This design is a nanobody, a small single-domain antibody fragment, set against ferrous iron transport protein A from Curtobacterium, a small protein linked to bacterial iron uptake. Its three variable loops (CDR1, CDR2 and CDR3) and part of its framework lie against the target's strands. Every structure and every ranking below was computed from predicted models; nothing was measured, so real binding is unknown.

Target sequence: MTDPDLPTTGPSQAALARARALAALDGAELGDRLVVRAHDGDGARDALGELTDRTADTVTIATRRGPVTVRRSDVVAAKPVPPPPPRRARRSEVEPSS
Starting nanobody sequence: QVQLQESGGGLVQAGGSLRLSCAASAASISSYNMGWYRQAPGKERAAAAAASVNGNTYAADSVKGRFTISRDNAKNTVYLQMNSLKPEDTAVYYCAANPATSGYRPYWGQGTQVTVSS

Predicted complex (target, then binder):
Amino acid sequence: MTDPDLPTTGPSQAALARARALAALDGAELGDRLVVRAHDGDGARDALGELTDRTADTVTIATRRGPVTVRRSDVVAAKPVPPPPPRRARRSEVEPSS
Amino acid sequence: QVQLQESGGGLVQAGGSLRLSCAASAASISSYNMGWYRQAPGKERAAAAAASVNGNTYAADSVKGRFTISRDNAKNTVYLQMNSLKPEDTAVYYCAANPATSGYRPYWGQGTQVTVSS
């Protein structure tokens, strides 16, 4: 019977996803909103927010929990995301959700 | 580990200006990406401006053209110049720092209150 756990020996899907992520990061402008997934120990973390800096080795994301610096070598995936909806109601009113 | 203390907040009339300072100690800001965040009552904390070690800056759309972040590594201090203030800028303003090489645990100051009256 075929075993779905067969080892992968060619170019990995992870390597292709990472290459696409790095291209997306390189094509982004400062201020663009992104989600960046990166290795963190034996797991992964997401950084969601605005791209505020890019170097040869890092990207920095301004998340709602503070600035996060992600090494490019740790990047697993990245994609642009739409801006969040406004948090503040007009003239201090709380608007119903639409 | 870096320690941050904000100052310069207060009450200001709409259209006015204020300059916030974030004095750092126990480490040099030259190794940190710095930011100013704000939290209005009942709202989540949000980024207002950021300054990287490379000199790149960012400002949120709601403050772009009005707020300017700058850093003075010699004084180990980051500034937020706030011009053309509006009542919706009323918030506690926090300074934040994250190591420029990598990191997921930013350091925060205690915050300084800014209140903009109409």

Residues are numbered straight along each chain as shown, not by an antibody scheme. In the starting model, CDR3 ran along the target's Pro67 to Arg71, with the backbone of the binder's Gly103 hydrogen-bonded to the backbone of target Thr69. The binder's Tyr104 rested on target Arg45, Val68 and Val70. CDR2 faced the acidic Asp53 of the target, CDR1 placed Asn33 by Thr60 and Thr69, and framework residues Tyr37, Glu44 and Trp108 covered the edge around Arg64 to Pro67. Each round below tried one or two substitutions on the parent, meaning the best design so far.

The first round tested Y58R, in CDR2. Computed binding went down, and the parent stayed. Tyr58 had packed on the target's Gly31, Glu50 and Thr52, whereas the model found no dependable placement for Arg58. An arginine beside Glu50 might look promising on charge alone, so the loss probably reflects the tyrosine's packing going unreplaced.

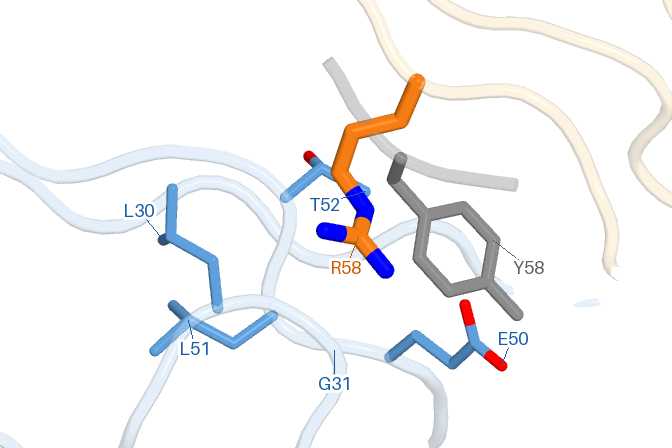
Y58R, with the old side chain in gray, the new one in orange and target residues including Gly31, Glu50 and Thr52 in blue. Each close-up shows one of several predicted models, with close polar atoms joined by dashes; some don't hold up in repeat predictions, and the text doesn't count them.

Next came A100L + G103L, both in CDR3. The pair ranked far worse and was dropped. Ala100 had made only light contact with target Thr58 and Thr69, while Gly103 held the backbone pairing with Thr69. Neither leucine was placed with confidence. Bulk where glycine had none may have disturbed that pairing, though the round cannot separate the two substitutions.

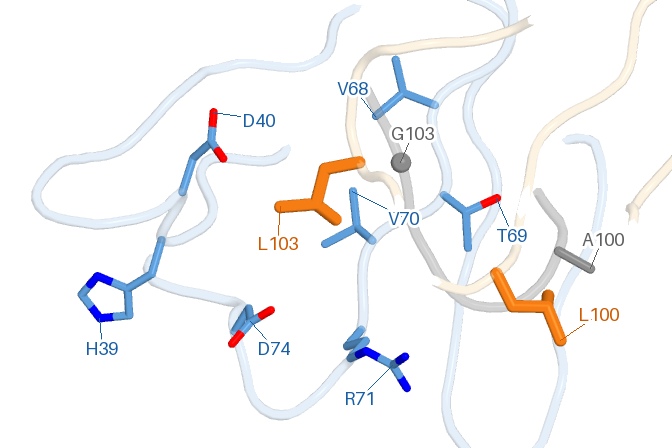
A100L and G103L in CDR3, near target residues Thr69, Val70 and Arg71.

T101S, also in CDR3, trimmed one methyl group. Predicted binding was essentially unchanged, and the parent was kept. Threonine and serine alike only grazed the target's Thr58, Thr69 and Arg71, so there was little contact to gain or lose.

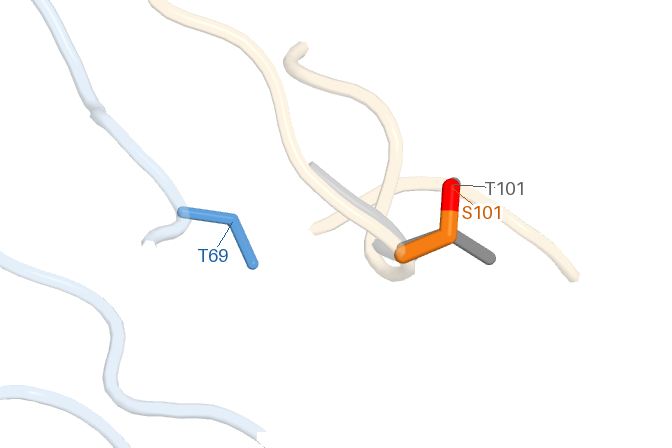
T101S, shown beside target Thr69.

The following round joined S52V in CDR2 to Y104S in CDR3. The calculation strongly disfavored the pair, and neither was carried forward. Ser52 had hydrogen-bonded to target Asp53, which valine's side chain cannot do; Tyr104 had covered Arg45, Val68 and Val70, which a small serine can hardly match. Both new residues lacked a confident position, and either loss could have contributed.

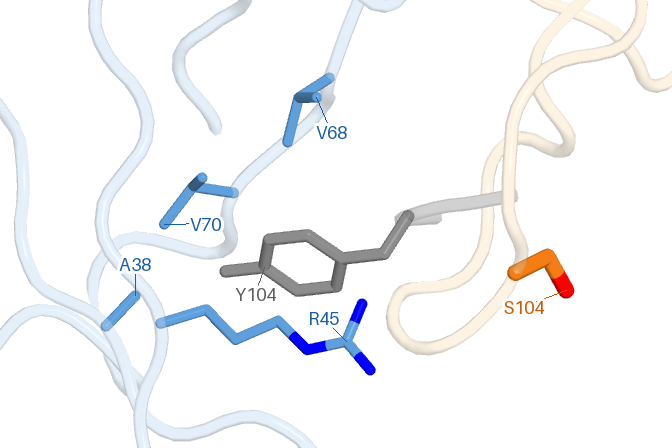
Y104S, near target residues Arg45, Val68 and Val70.

The same two positions were then changed differently, as S52G + Y104F. This pair ranked better and became the new parent. Gly52 gave up the hydrogen bond and kept only slight contact with target Asp53, while the binder's Asn56 now packed there. Phe104 kept its hold on Arg45 and Val68 and added Asp40, but no longer packed on Val70. A ring without the hydroxyl may suit the greasy Val68, yet the gain belongs to the pair, not demonstrably to either member.

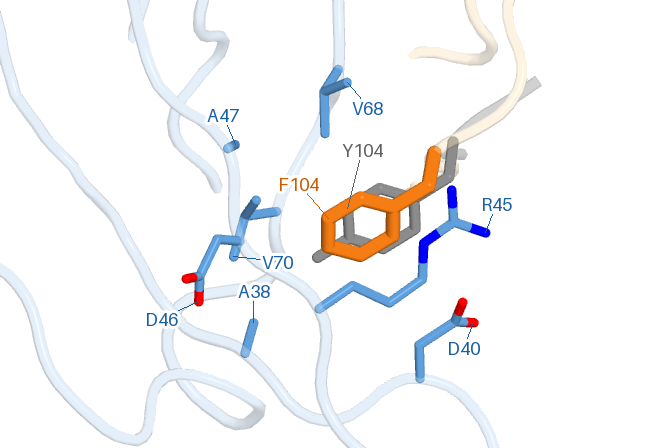
Y104F, near target residues Asp40, Arg45 and Val68.

On that parent, N98D + G103L altered two CDR3 positions. Computed binding went down sharply, and the parent stood. The side chain of Asn98 had hydrogen-bonded to the backbone of target Pro67 and packed on the same residue; Gly103 still paired with Thr69. Neither replacement settled into a trustworthy pose. A charged aspartate seems a poor match for proline, but leucine at 103 confounds the reading.

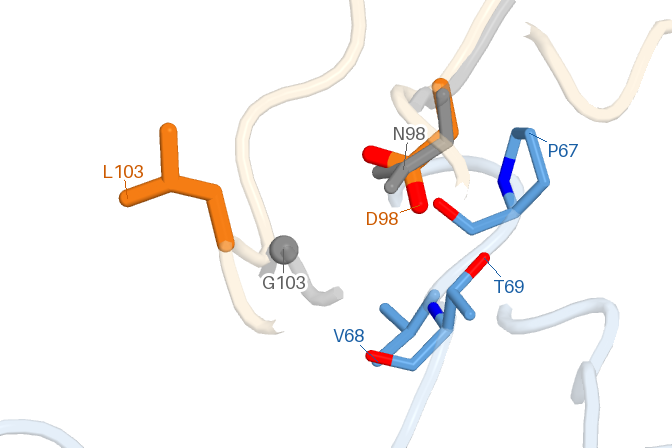
N98D and G103L laid onto the earlier design's pose, near target residues Pro67, Val68 and Thr69.

S102N + G103I came next, in the same loop. It too ranked far worse and was set aside. Ser102 had hydrogen-bonded to and packed on target Arg71, next to the Gly103 pairing with Thr69. The model was unsure of both new side chains. A branched isoleucine in place of glycine may have crowded the backbone contact, although the larger Asn102 could also have played a part.

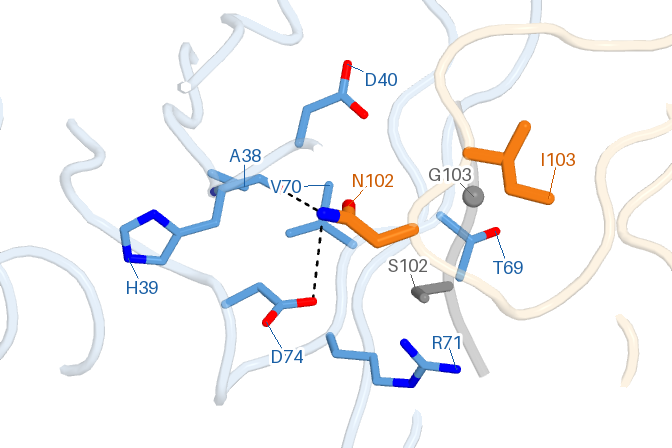
S102N and G103I, near target residues Thr69 and Arg71.

F104L + R105L turned to the far end of CDR3. The pair was disfavored by the calculation, leaving the parent in place. Leu104 touched only Asp40, losing the Arg45 and Val68 packing of Phe104. Arg105 had sat near target Arg45, two like charges, but its replacement found no steady partner. Removing that repulsion did not rescue the pair, perhaps because leucine lacks the broad ring of phenylalanine.

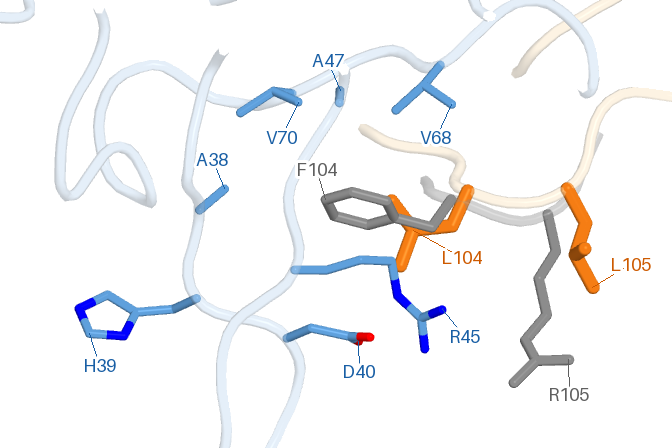
F104L and R105L, near target residues Asp40, Arg45 and Val68.

G52D + R105D placed an acid in CDR2 and another in CDR3. Predicted binding was far weaker, and the parent remained. Gly52 had only skimmed target Asp53, so Asp52 would bring negative charge towards negative charge, a likely cost. Asp105 might have been expected to suit target Arg45, but neither aspartate was confidently placed, and the two effects cannot be divided.

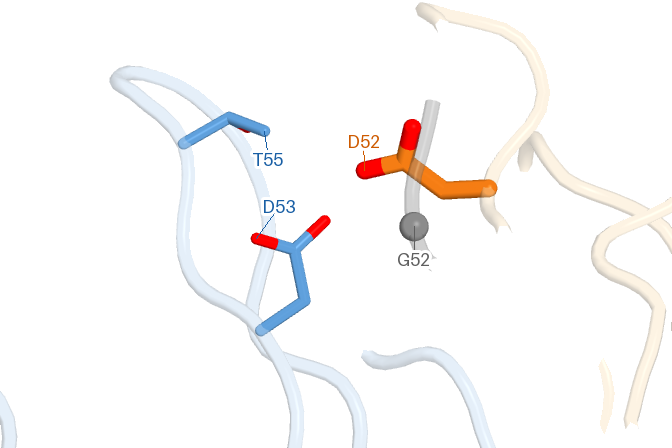
G52D, near target residues Asp53 and Thr55.

N33D + A100P paired a CDR1 change with one in CDR3. It ranked worse, and the parent was retained. Asn33 had hydrogen-bonded to target Thr60 and Thr69. Asp33 kept the Thr60 bond, lost the one to Thr69 and sat against Asp53, where like charges probably repel. Pro100 still made only light contact, now with Thr58 and Arg71; its share of the result is unknown.

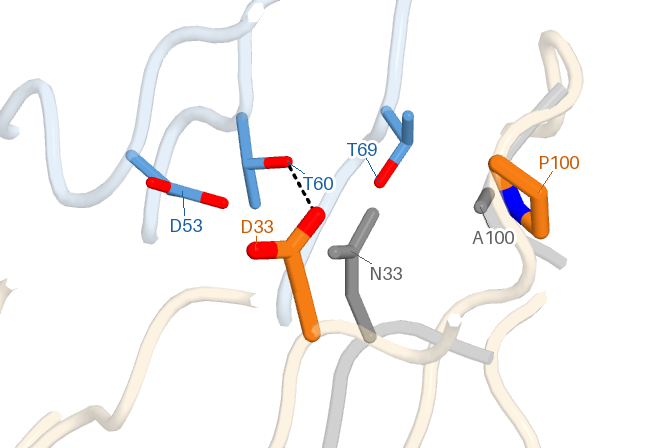
N33D and A100P, near target residues Asp53, Thr60 and Thr69.

Two aromatic residues were then introduced together, N33Y + N98F. Computed binding went down by a large margin, and both were discarded. The parent's asparagines had reached Thr60 and Thr69 from CDR1 and the Pro67 backbone from CDR3. Neither ring was given a reliable position. Their size may have been too great for these spots, but the round does not show which one mattered more.

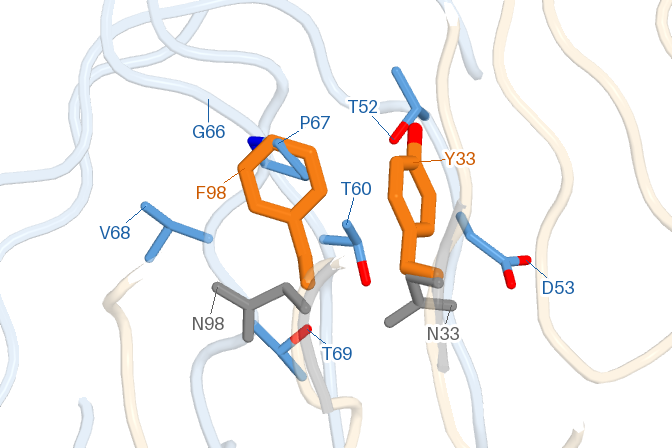
N33Y and N98F laid onto the earlier design's pose, near target residues Thr60, Pro67 and Thr69.

A97L + F104M followed, both in CDR3. The combination ranked worse, so the parent held. Leu97 touched Pro67 as lightly as Ala97 had, despite its extra size. Met104 stayed on Arg45 and Val68 but let go of Asp40. Trp108 gained a side-chain hydrogen bond to the backbone of target Arg65, which evidently did not compensate. A flexible methionine may simply cover less steadily than a flat ring.

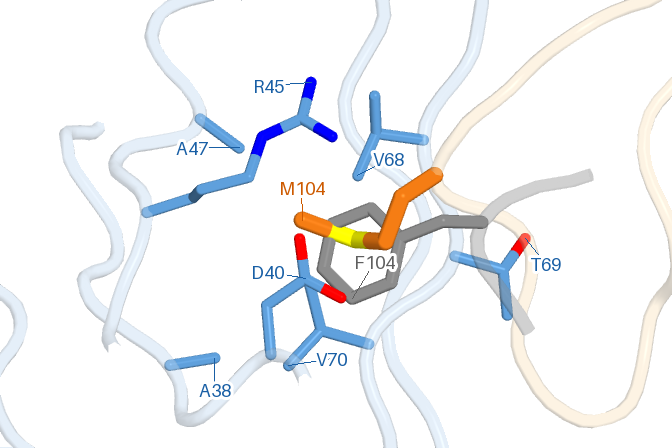
F104M, near target residues Asp40, Arg45 and Val68.

N98T was tested alone. It ranked better and was carried forward as the new parent. Thr98 gave up the hydrogen bond to the Pro67 backbone but packed on both Pro67 and Val68. Because nothing else changed, the gain can be tied to this substitution, and the likely reason is that a less polar side chain suits these two nonpolar target residues.

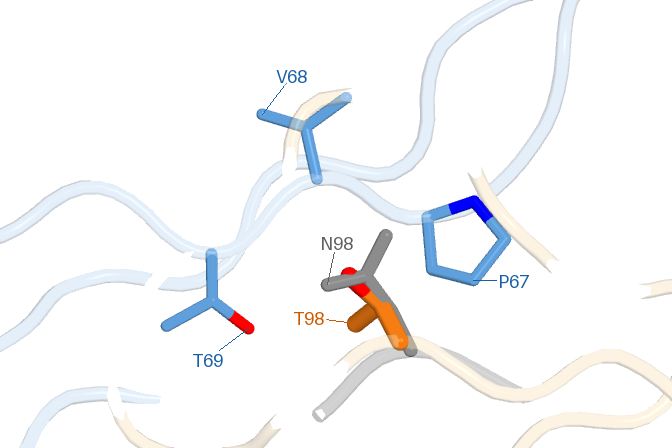
N98T, near target residues Pro67, Val68 and Thr69.

T101S was repeated on the new parent. Again the ranking hardly moved, and the parent was unchanged. Ser101 made the same faint contacts with Thr58, Thr69 and Arg71 as Thr101, and small shifts elsewhere in the interface came to nothing overall.

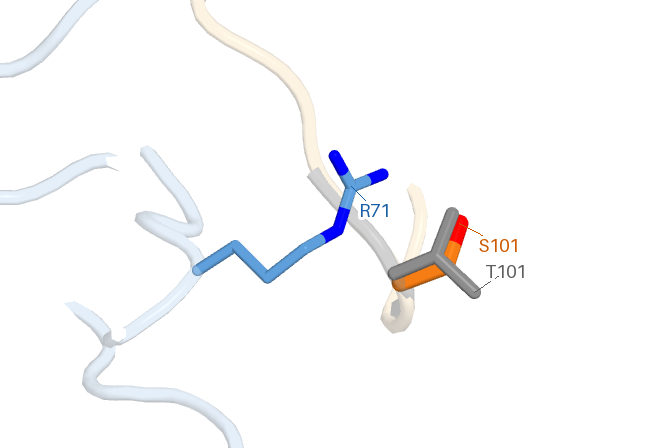
T101S on the later parent, beside target Arg71.

T98Y + G103R put two large side chains into CDR3. The calculation disfavored them heavily, and the parent stayed. Thr98 had packed on Pro67 and Val68, and Gly103 still paired with Thr69; with the substitutions, neither position was modelled confidently. Bulk is the likely difficulty, at one site or both.

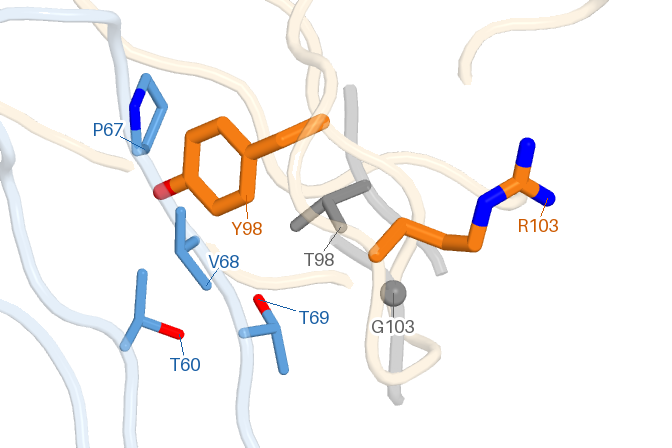
T98Y and G103R, near target residues Pro67, Val68 and Thr69.

Y58R then returned, this time together with T98I. Predicted binding was stronger, and the pair became the parent. Arg58 now had a settled pose, packed on target Leu30 and Gly31 and forming a salt bridge with Glu50, though it gave up Thr52. Ile98 kept Pro67 and Val68 and added Thr69. Opposite charges and a greasier side chain both fit their surroundings, but this round alone could not say which brought the gain.

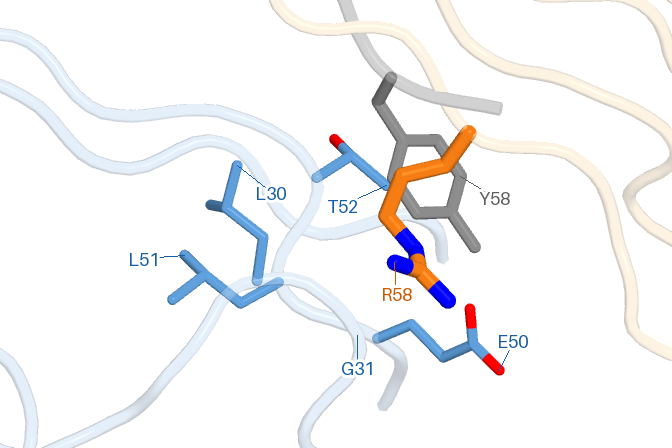
Y58R on the later parent, near target residues Leu30, Gly31 and Glu50.

G52S + P106A restored the original CDR2 serine and trimmed a CDR3 proline. The pair ranked worse and was not kept. Ser52 regained its hydrogen bond to target Asp53, but backbone hydrogen bonds from the binder's Val53 and Asn54 to that same residue disappeared. Ala106 kept Pro67 and lost Gly66, perhaps because it is smaller. Either change could explain the drop.

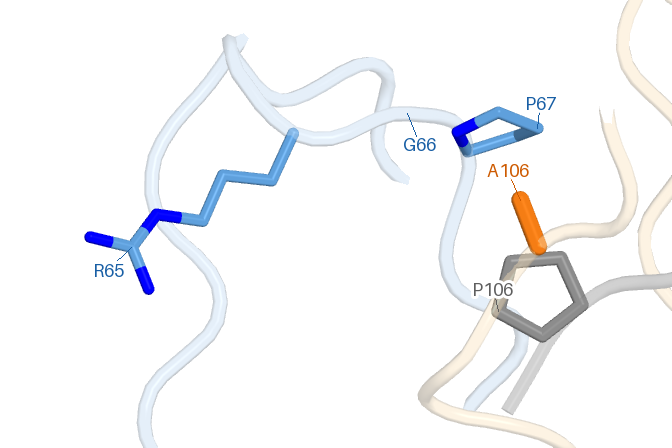
P106A, near target residues Gly66 and Pro67.

T101S + S102R came next. Computed binding fell a long way, and the parent was kept. Ser102 had hydrogen-bonded to target Arg71; Arg102 had no confident placement. Since T101S alone had twice been neutral, Arg102 is the probable cause, with its positive charge facing another arginine.

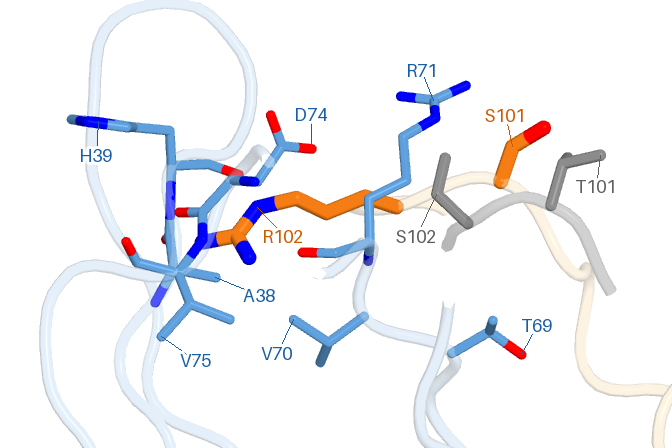
T101S and S102R laid onto the earlier design's pose, near target residues Thr69 and Arg71.

R58Y + T101S put the original tyrosine back in CDR2 beside the familiar serine. The result was about level, and the parent stood. Tyr58 lost the salt bridge with Glu50 but regained Thr52, still packing on Leu30 and Gly31, so one kind of contact seems to have offset the other. It also suggests that Ile98, more than Arg58, carried the earlier gain.

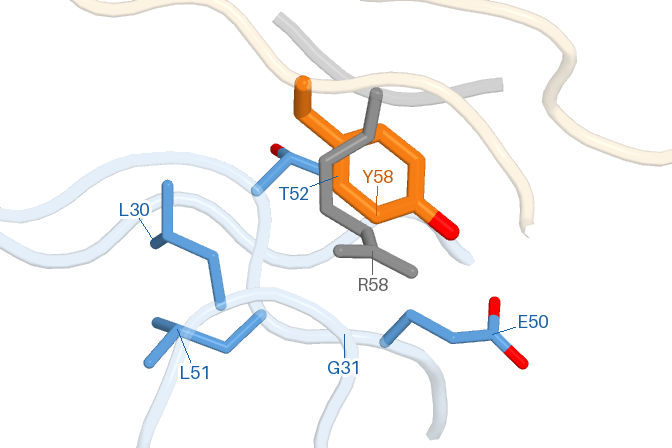
R58Y, near target residues Leu30, Gly31, Glu50 and Thr52.

That was the last round. The best design was the parent formed by Y58R + T98I, which differs from the start by S52G, Y58R, N98I and Y104F and ranked far better than it by calculation.

Final nanobody sequence: QVQLQESGGGLVQAGGSLRLSCAASAASISSYNMGWYRQAPGKERAAAAAAGVNGNTRAADSVKGRFTISRDNAKNTVYLQMNSLKPEDTAVYYCAAIPATSGFRPYWGQGTQVTVSS

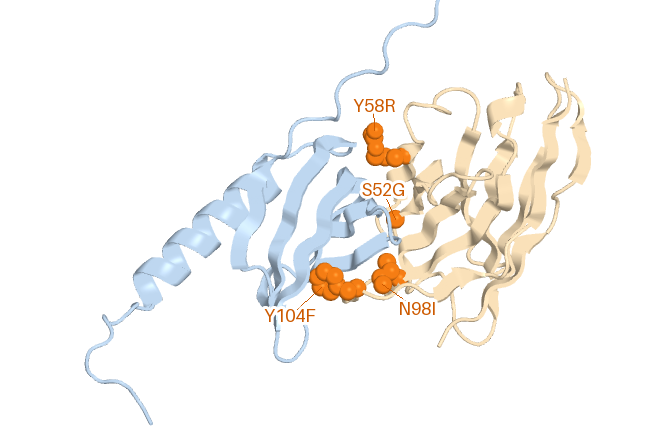
The whole final complex, with the target in pale blue, the binder in pale orange and the side chains that differ from the start as orange spheres.

Taken together, the predictions favor a binder whose CDR3 lies close along the target's Pro67 to Arg71. Position 98 wants a compact, fairly nonpolar side chain against Pro67 and Val68: threonine improved on asparagine, and isoleucine probably improved on threonine, while aspartate, phenylalanine and tyrosine appeared only in pairs that failed. Position 103 is best left as glycine, since every pair that replaced it fell far behind, although it was never changed alone. Position 104 favors an aromatic ring over Arg45 and Val68; serine, leucine and methionine all came in losing pairs. Position 102 suits a small polar residue beside Arg71, and another arginine there looks especially unwise.

Around the acidic Asp53, adding negative charge is best avoided, as the pairs with aspartate at 33 or 52 suggest. Asparagine at 33 remains the safest choice, and glycine at 52 sits in the best design, though its own contribution was never isolated. Position 58 accepts tyrosine or arginine once isoleucine occupies 98, yet arginine fared worse in the starting design, so its value depends on context. Position 101 tolerates threonine or serine equally. The broader lesson is to match the target's charge and greasiness without crowding the backbone pairing, and to remember that an added hydrogen bond does not guarantee a better prediction.